# Editing a nanobody against Immunity protein 26

The target is Immunity protein 26 from Bacillota: MAKIIKYKIGDLFIVPLVDNLKGVGRVLNKNEDTILIELYKMKPITNILEFDYESVSNEKPIVIHWCYDDGIKKGIWEVFDNKPVLEEIEMPYFWYDDSGYKKYFISKGEWSSYRIKEDSIEIAKEDTNKYEPYGIGNEISERNRYIRRLCEKGLIN

The starting nanobody, numbered sequentially like the target: QVQLQESGGGLVQAGGSLRLSCAASGSILDLDRMGWYRQAPGKQRELVAVIRRTRTKYADSVKGRFTISRDNAKNTVYLQMDSLRPEDTAVYYCNALSGDDDAKIYWGQGTQVTVSS

Backbone model:
């Protein structure tokens, strides 16, 4: 049986990217089997000893998103340190496409489907690129998102 | 694209039971969350039950009477409705949220449930 790795809020973890490049994330919150993570805006590194928390943590993270905790529990995202979450986290909006109305929305709600219209703000399709998608990611999709955002910022090719 | 098809609605006497089914079909299915909503005439559409992996959530008005379940192999979600009441009369809609890559909410066409006195 595979062992399940435990973790806690504030844990810093390694996100394997392309080749031998690495990024870093931090667990901001937990809700059962899901975690709110931040992924740092940084030039990817090859050795975790190169990571300088003070230099990257004062900038806005490149991603804040909910995902399943499987990446950590399976050891894909290796935890290497802890920085307690003492700051107030301002939740971003997340976008979604509603096929029934053919309209685009943003929401901060965790899951309140019966309040989906009340908790949502309609936006133009063009504005969806300002937000991360509404939904729960996993270790694969969050890695791919991280790569895309780093590429958009010129931090990787 | 994903299509949702509900079945199992109908007319039932108060105290009776119905089981709704909703089958998802289409391209490669990456559905994270599925659920049931209902809308009575002149009222807002409201959540009945949702399921994500094994986590479930129910509206207070149906707790203990309704049970949501999911068969991932068939991409199908079910709603077992027991001890039905006239106030459960509504059009019931299946709903699904795709994985985070698409950020898309899908709706079915709805199935009528009518509970008579």
């Amino acid at each position: 049986m595979a062992k399940i790795i435990k973790y806690k809020i504030g844990d810093l973890f390694i996100v394997p990217l392309v080749d031998n490049l690495k990024g870093v994330g931090r667990v901001l919150n937990k809700n059962e089997d899901t975690i709110l993570i931040e992924l740092y805006k940084m030039k990817p590194i090859t050795n975790i000893l190169e990571f300088d928390y003070e230099s990257v943590s004062n900038e806005k993270p490149i991603v804040i998103h909910w995902c399943y905790d499987d990446g950590i529990k399976k050891g894909i995202w290796e935890v290497f340190d802890n920085k307690p979450v003492l700051e107030e986290i301002e939740m971003p909006y997340f976008w979604y496409d509603d096929s029934g109305y053919k309209k685009y929305f943003i929401s901060k709600g965790e899951w309140s489907s019966y309040r989906i219209k009340e908790d949502s703000i309609e936006i133009a399709k063009e504005d969806t690129n300002k937000y991360e998608p509404y939904g729960i990611g996993n270790e694969i999709s969050e890695r791919n998102r991280y790569i895309r955002r780093l590429c958009e910022k010129g931090l990787i090719n | 694209q994903v299509q949702l098809q509900e079945s199992g609605g109908g007319l039932v006497q108060a105290g009776g039971s119905l089981r709704l089914s909703c089958a998802a079909s289409g391209s490669i299915l990456d559905l994270d969350r599925m659920g049931w909503y209902r809308q009575a005439p002149g009222k807002q559409r409201e959540l009945v039950a949702v399921i994500r992996r094994t986590r479930t959530k129910y509206a207070d008005s149906v707790k203990g009477r309704f049970t949501i379940s999911r068969d991932n192999a068939k991409n199908t979600v079910y709603l077992q409705m027991d001890s039905l009441r006239p106030e459960d009369t509504a059009v019931y809609y299946c709903n699904a949220l795709s994985g985070d890559d698409d950020a898309k909410i899908y709706w079915g066409q709805g199935t009528q449930v009518t509970v008579s006195s």

Every structure and every effect on binding described here is a model's prediction rather than a measurement.

## CDR1 and its neighbouring loops

Trial 1 makes the edits D32L/V50I and scores below the starting design, which remains the reference, the best design so far. Binder D32 hydrogen-bonds to and rests against target Y68, whereas leucine cannot make that bond and finds no steady partner. The new I50 reaches target S112, but salt bridges to target E32 and D33 disappear. These polar losses may outweigh the added packing.

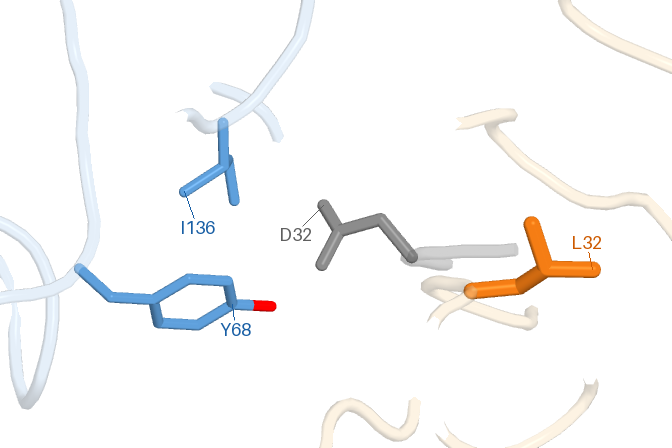
D32L near target Y68 and I136, with the old side chain gray, the new one orange and target residues blue. Dashes in these pictures mark polar contacts in a single prediction; a bond that most other predictions lack is treated as absent in the text.

Trial 2, R33G/K104L, is far less likely to bind, by the model. In the reference, binder R33 lies against target W111, and binder K104 forms a salt bridge with target D97. Both positive charges are removed, but the variant cannot be placed reliably, so the cause stays open.

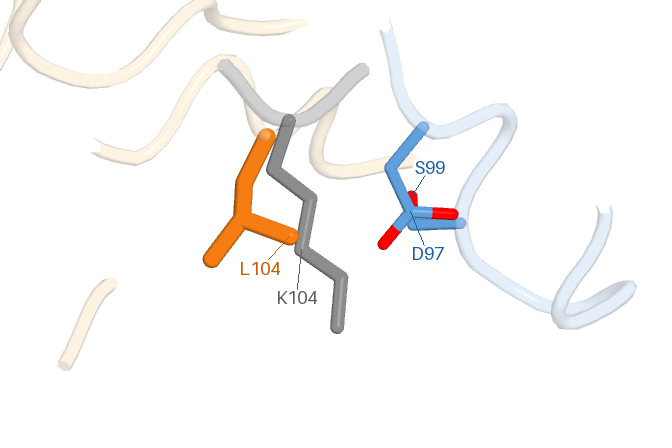
K104L with target D97 and S99.

With R33K/D100S, trial 3 scores about level with the reference and is not kept. Lysine preserves the contact with target W111. Serine gives up all that binder D100 does, including a hydrogen bond to target S141 and a salt bridge with target R145. The aspartate also sits near the like charge of target E142, which may offset some of its value.

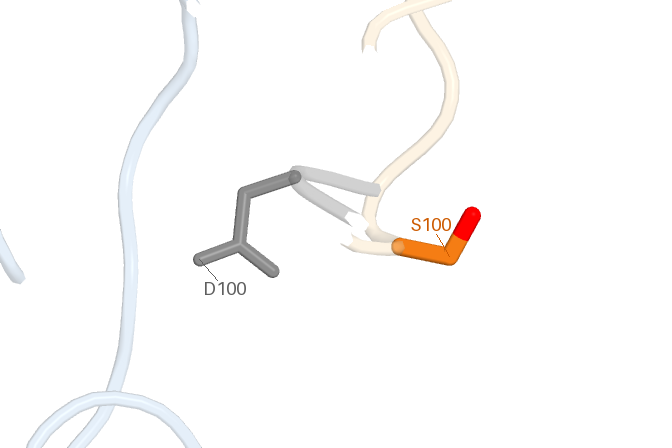
D100S, with the old binder laid onto the new pose and no target residue near enough to draw.

## The target's Y68 patch and its strand around D97

Trial 4 combines D32E/V50W/R52K/L97K and scores far below the reference. Binder D32 and R52 originally meet target Y68, and binder L97 meets target Y134. No dependable pose emerges for the variant. A charge at the hydrophobic position 97 or the bulk of W50 could be responsible, though neither is tested alone.

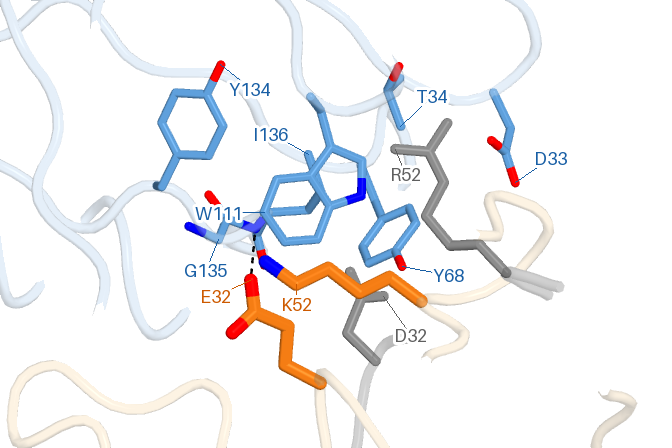
R52K/D32E among target D33, Y68, W111 and I136.

In trial 5, V50I/D101L/D102E/I105P makes binding far less likely, by the model, and leaves the pose uncertain. Of these binder positions, only 105 is well engaged in the reference, its backbone hydrogen-bonding to the backbone of target D97 and S99. Proline has no amide hydrogen to donate, so it plausibly breaks this strand-like pairing.

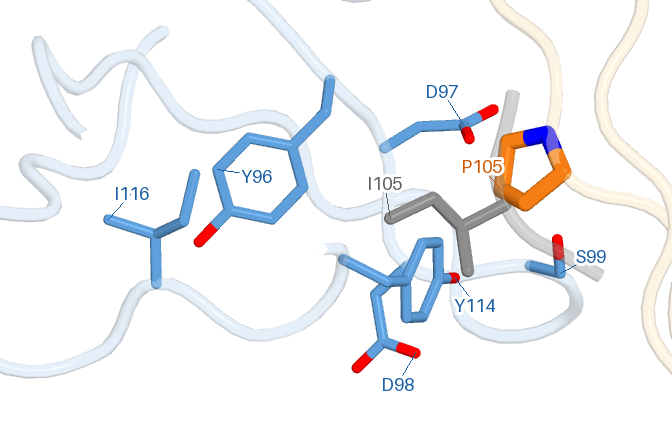
I105P beside target Y96, D97, D98 and S99.

R53M/D100W, in trial 6, scores far below the reference. Binder R53 forms salt bridges with target D33 and D70, which neutral methionine cannot replace, although it still touches D33. Tryptophan only grazes the target loop around I136. CDR2 finds new bonds to target N31 and E32 while packing against target Y68 is lost, suggesting that R53 helps position this loop.

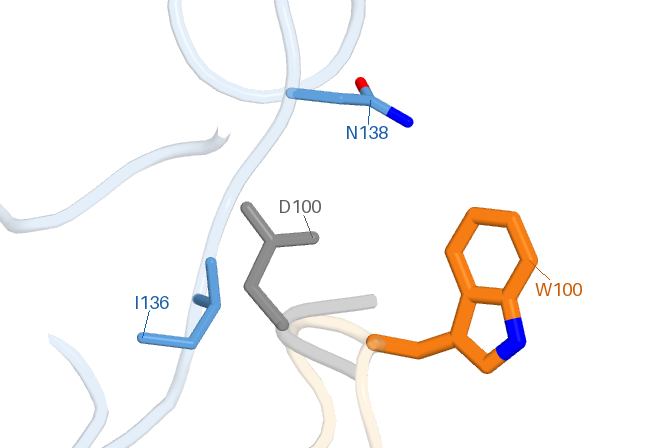
D100W near target I136 and N138, with the old binder laid onto the new pose.

Trial 7 introduces V50A/A103S and is far less likely to bind, by the model. Binder V50 has no steady contact, while A103 nestles against target W95 and P133 and pairs with the backbone of target D97. A hydroxyl may suit that nonpolar spot poorly, or trimming V50 may unsettle the nanobody. Without a reliable pose, both remain guesses.

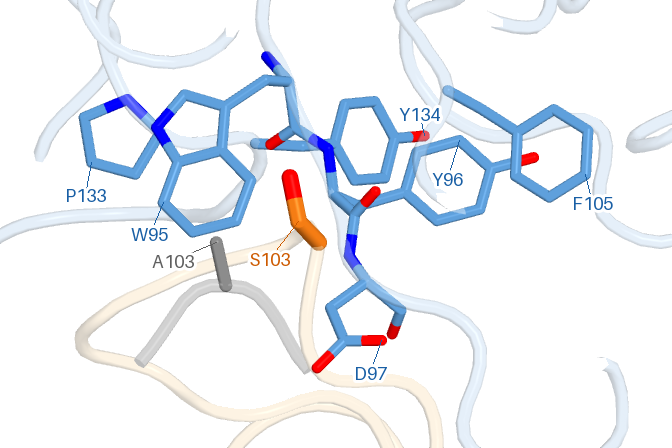
A103S near target W95, D97 and P133, with the variant laid onto the earlier design's pose.

## Side-chain packing in CDR2 and CDR3

Trial 8, R33F/R55L/N95F/D102T, scores much like the reference, which stays in place. Binder F33 keeps the contact with target W111, and L55 trades a salt bridge with target E32 for packing against target D33. Binder position 95 still has no steady partner, and 102 only brushes target W95. Neither arginine's charge appears essential.

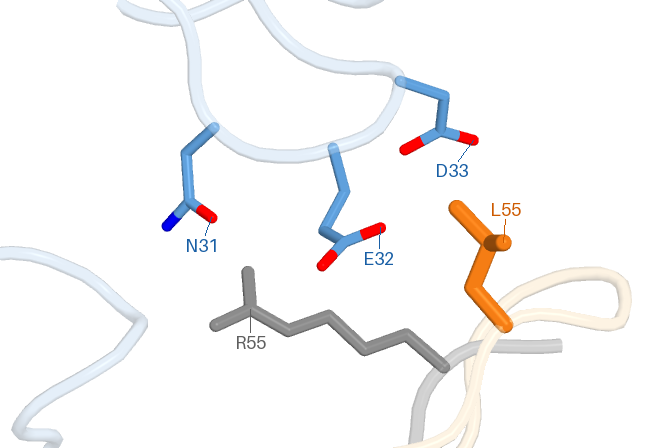
R55L beside target N31, E32 and D33.

For trial 9, L97W/D100Y leaves the modelled likelihood of binding about unchanged, and neither edit is carried forward. Tryptophan extends the contact with target Y134 to W111 and I116. Tyrosine loses the aspartate's bonds but gains a backbone hydrogen bond with target I136. Salt bridges from binder R53 to target D33 and from binder K104 to target D97 also go, perhaps cancelling the gains.

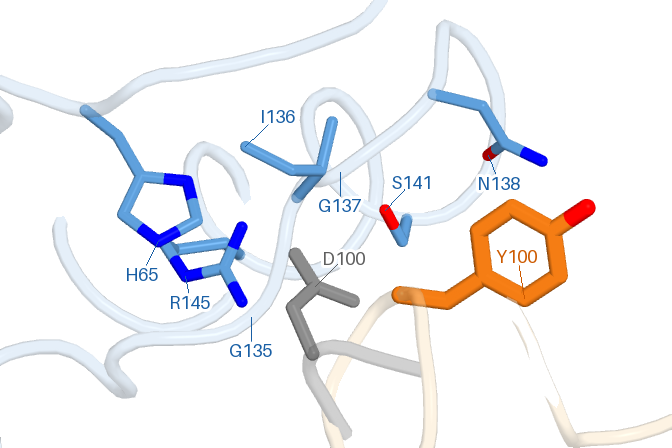
D100Y among target I136, G137, N138, S141 and R145.

The edits R52W/N95H put trial 10 below the reference. Binder R52 lies against target Y68 and I136; tryptophan keeps Y68, exchanges I136 for W111 and hydrogen-bonds to target D33. Binder H95 makes no steady contact, and binder K104 loses its salt bridge. Since trial 9 tolerates that same loss, the contacts do not clearly explain the decline.

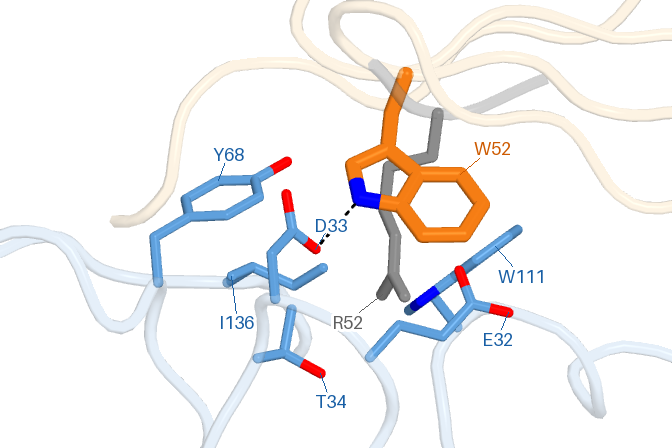
R52W with target D33, Y68, W111 and I136.

Trial 11 brings D32E/R55I/D102Y/A103P, scores above the reference and replaces it. Binder E32 keeps the hydrogen bond to target Y68, while I55 rests against target E32 and D33 without the old salt bridge. Where binder D102 merely grazes target W95, tyrosine packs against it and hydrogen-bonds to target D97. Binder P103 adds contacts with target Y96 and Y134 and retains the backbone pairing, as proline can still accept a hydrogen bond. Fuller packing on these aromatics is a likely explanation, though no edit is isolated.

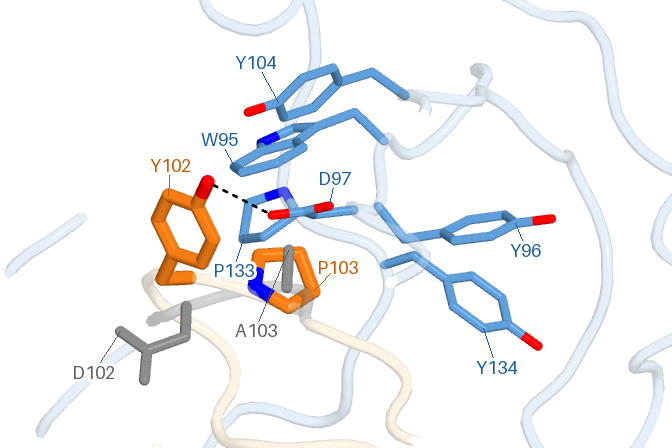
A103P/D102Y with target W95, Y96, D97 and Y134.

## CDR3 between the target's strand and its P133–G137 loop

Trial 12, I55S/D100E/P103A/I105F, is less likely to bind than this new reference, by the model. Binder S55 swaps packing for a hydrogen bond to target E32. The longer E100 loses the bonds to target S141 and R145 despite keeping its charge. Binder A103 lets go of target W95, and F105 exchanges target D98 for Y134. The backbone pairing survives, so poorer side-chain fit may be the cost.

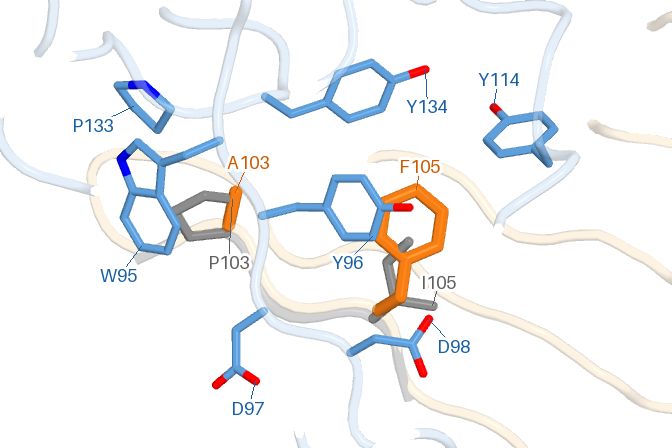
I105F/P103A along target W95, Y96, D97, D98 and Y134.

With D100Y/D101G, trial 13 scores about the same, and the reference stands. Tyrosine holds none of the aspartate's contacts with target G135–G137, S141 or R145. Glycine replaces an unengaged side chain and just brushes target P133. The contacts do not explain why so much can be lost at no clear cost.

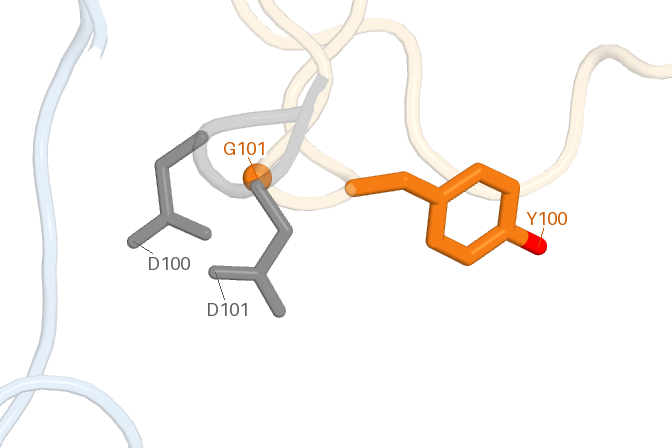
D100Y/D101G, with the old binder laid onto the new pose and no target residue within drawing range.

In trial 14, R33S/I105R makes binding more likely, by the model, and both edits are carried forward. In the reference, binder R33 hydrogen-bonds to target Y114 and the backbone of target W111; serine has no steady contact here. Binder R105 keeps isoleucine's backbone bonds and its packing against target Y96 and D98. A positive charge may suit the nearby acidic target D97 and D98, but no new salt bridge appears to account for the gain.

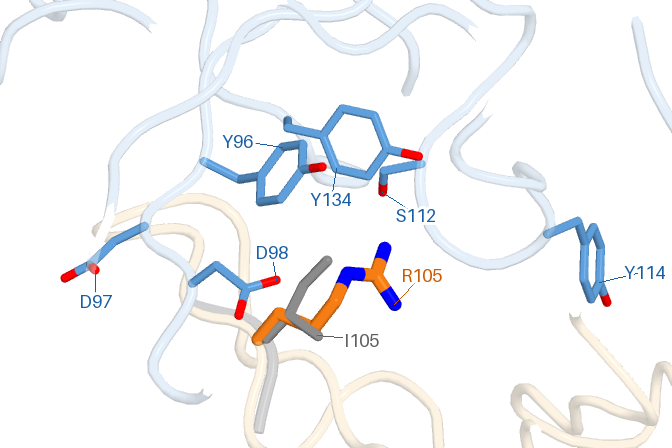
I105R near target Y96, D97, D98 and Y114.

Trial 15 adds L97F/D101K and scores above the reference, taking its place. Leucine touches only target Y134, whereas the phenylalanine ring also reaches target Y96 and G135. Binder K101 has no steady partner. Elsewhere, binder E32 moves from target Y68 to the backbone of target I136, K57 gains a salt bridge with target E110, and W107 gains a hydrogen bond to target S99. The ring's fit, the altered loop charge or these shifts could each contribute.

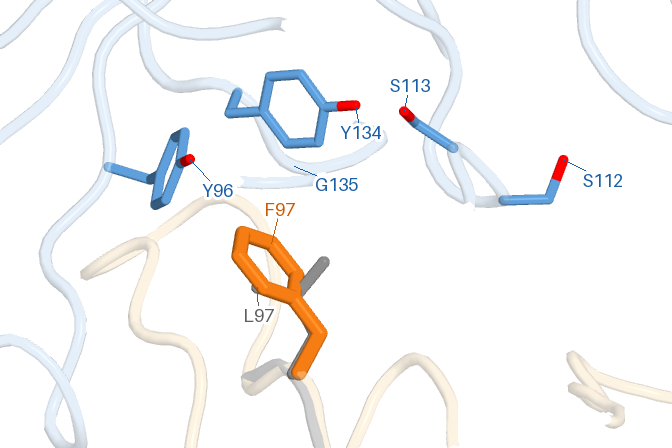
L97F among target Y96, Y134 and G135.

I51T/D100S, in trial 16, scores below the reference. Binder position 51 has no steady target contact before or after. Serine loses the bonds to target S141 and R145 and most of the loop packing, and binder F97 slips off target G135. Because trials 3, 9 and 13 tolerate replacing D100, either it matters more in this setting or I51T disturbs the nanobody internally.

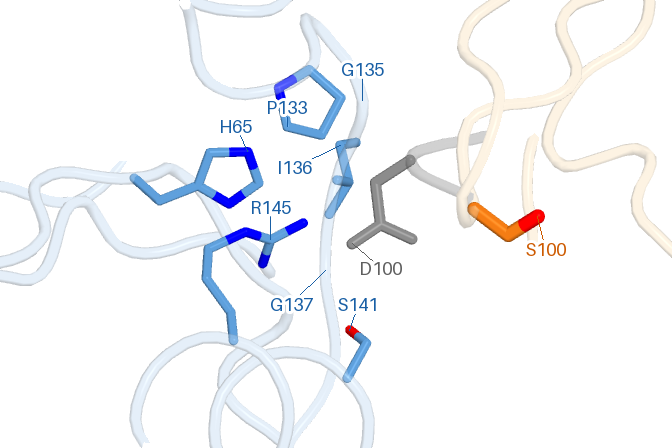
D100S with target P133, I136, G137, S141 and R145.

Trial 17 makes the edits I55V/G99R/K104R/R105W and is far less likely to bind, by the model. Binder V55 exchanges target D33 for W111, R99 only skims target I136 and N138, and R104 preserves lysine's contacts. Binder W105 keeps the backbone pairing but leaves target D98 and I116 for Y96. Binder Y37, F97 and D100 also lose some packing, hinting that the larger side chains disturb how the nanobody sits.

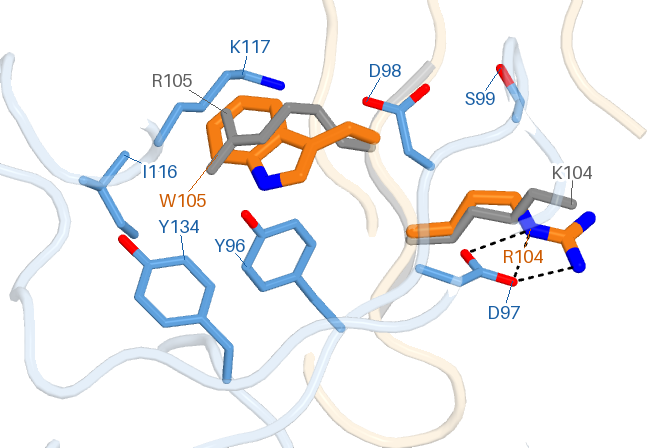
R105W/K104R near target Y96, D97, D98, S99 and I116.

## The whole interface

The best design is the reference from trial 15, which carries D32E/R33S/R55I/L97F/D101K/D102Y/A103P/I105R. It scores far above the start, and its interface is predicted with confidence.

Its sequence is: QVQLQESGGGLVQAGGSLRLSCAASGSILDLESMGWYRQAPGKQRELVAVIRRTITKYADSVKGRFTISRDNAKNTVYLQMDSLRPEDTAVYYCNAFSGDKYPKRYWGQGTQVTVSS

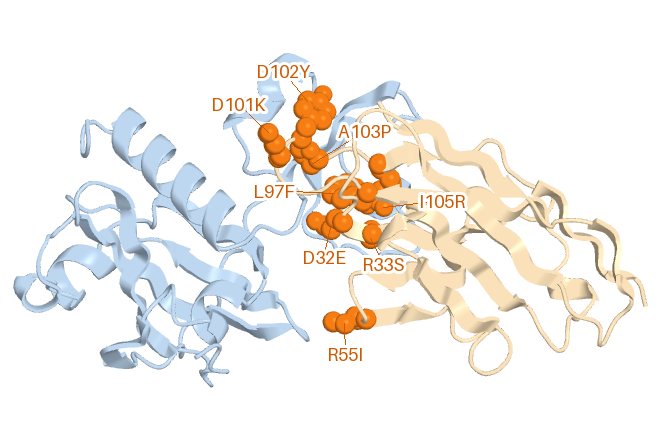
The final complex, with the target pale blue, the binder pale orange and side chains that differ from the start as orange spheres.

The predictions favor a CDR3 whose backbone at 103 and 105 pairs with target D97 and S99. Around that pairing, they favor rings at binder F97, Y102 and P103 against the target's W95, Y96, P133 and Y134, and positive side chains at binder 104 and 105 beside the acidic strand. In CDR2, the preferred design keeps R52 and R53 against target Y68 and D33, with R53 also reaching target D70, and has a hydrophobic residue at 55. It retains acids at binder 32 and 100, although the evidence for D100 is mixed, while position 33 accepts quite varied side chains.

The predictions argue against proline at binder 105, serine at 103, lysine at 97, leucine at 32 and removing the charge at 53. Bulk alone is not favored either, since no variant that introduces tryptophan scores above its reference. Every trial combines edits, so these preferences are inferred from combinations and may not hold for each edit alone.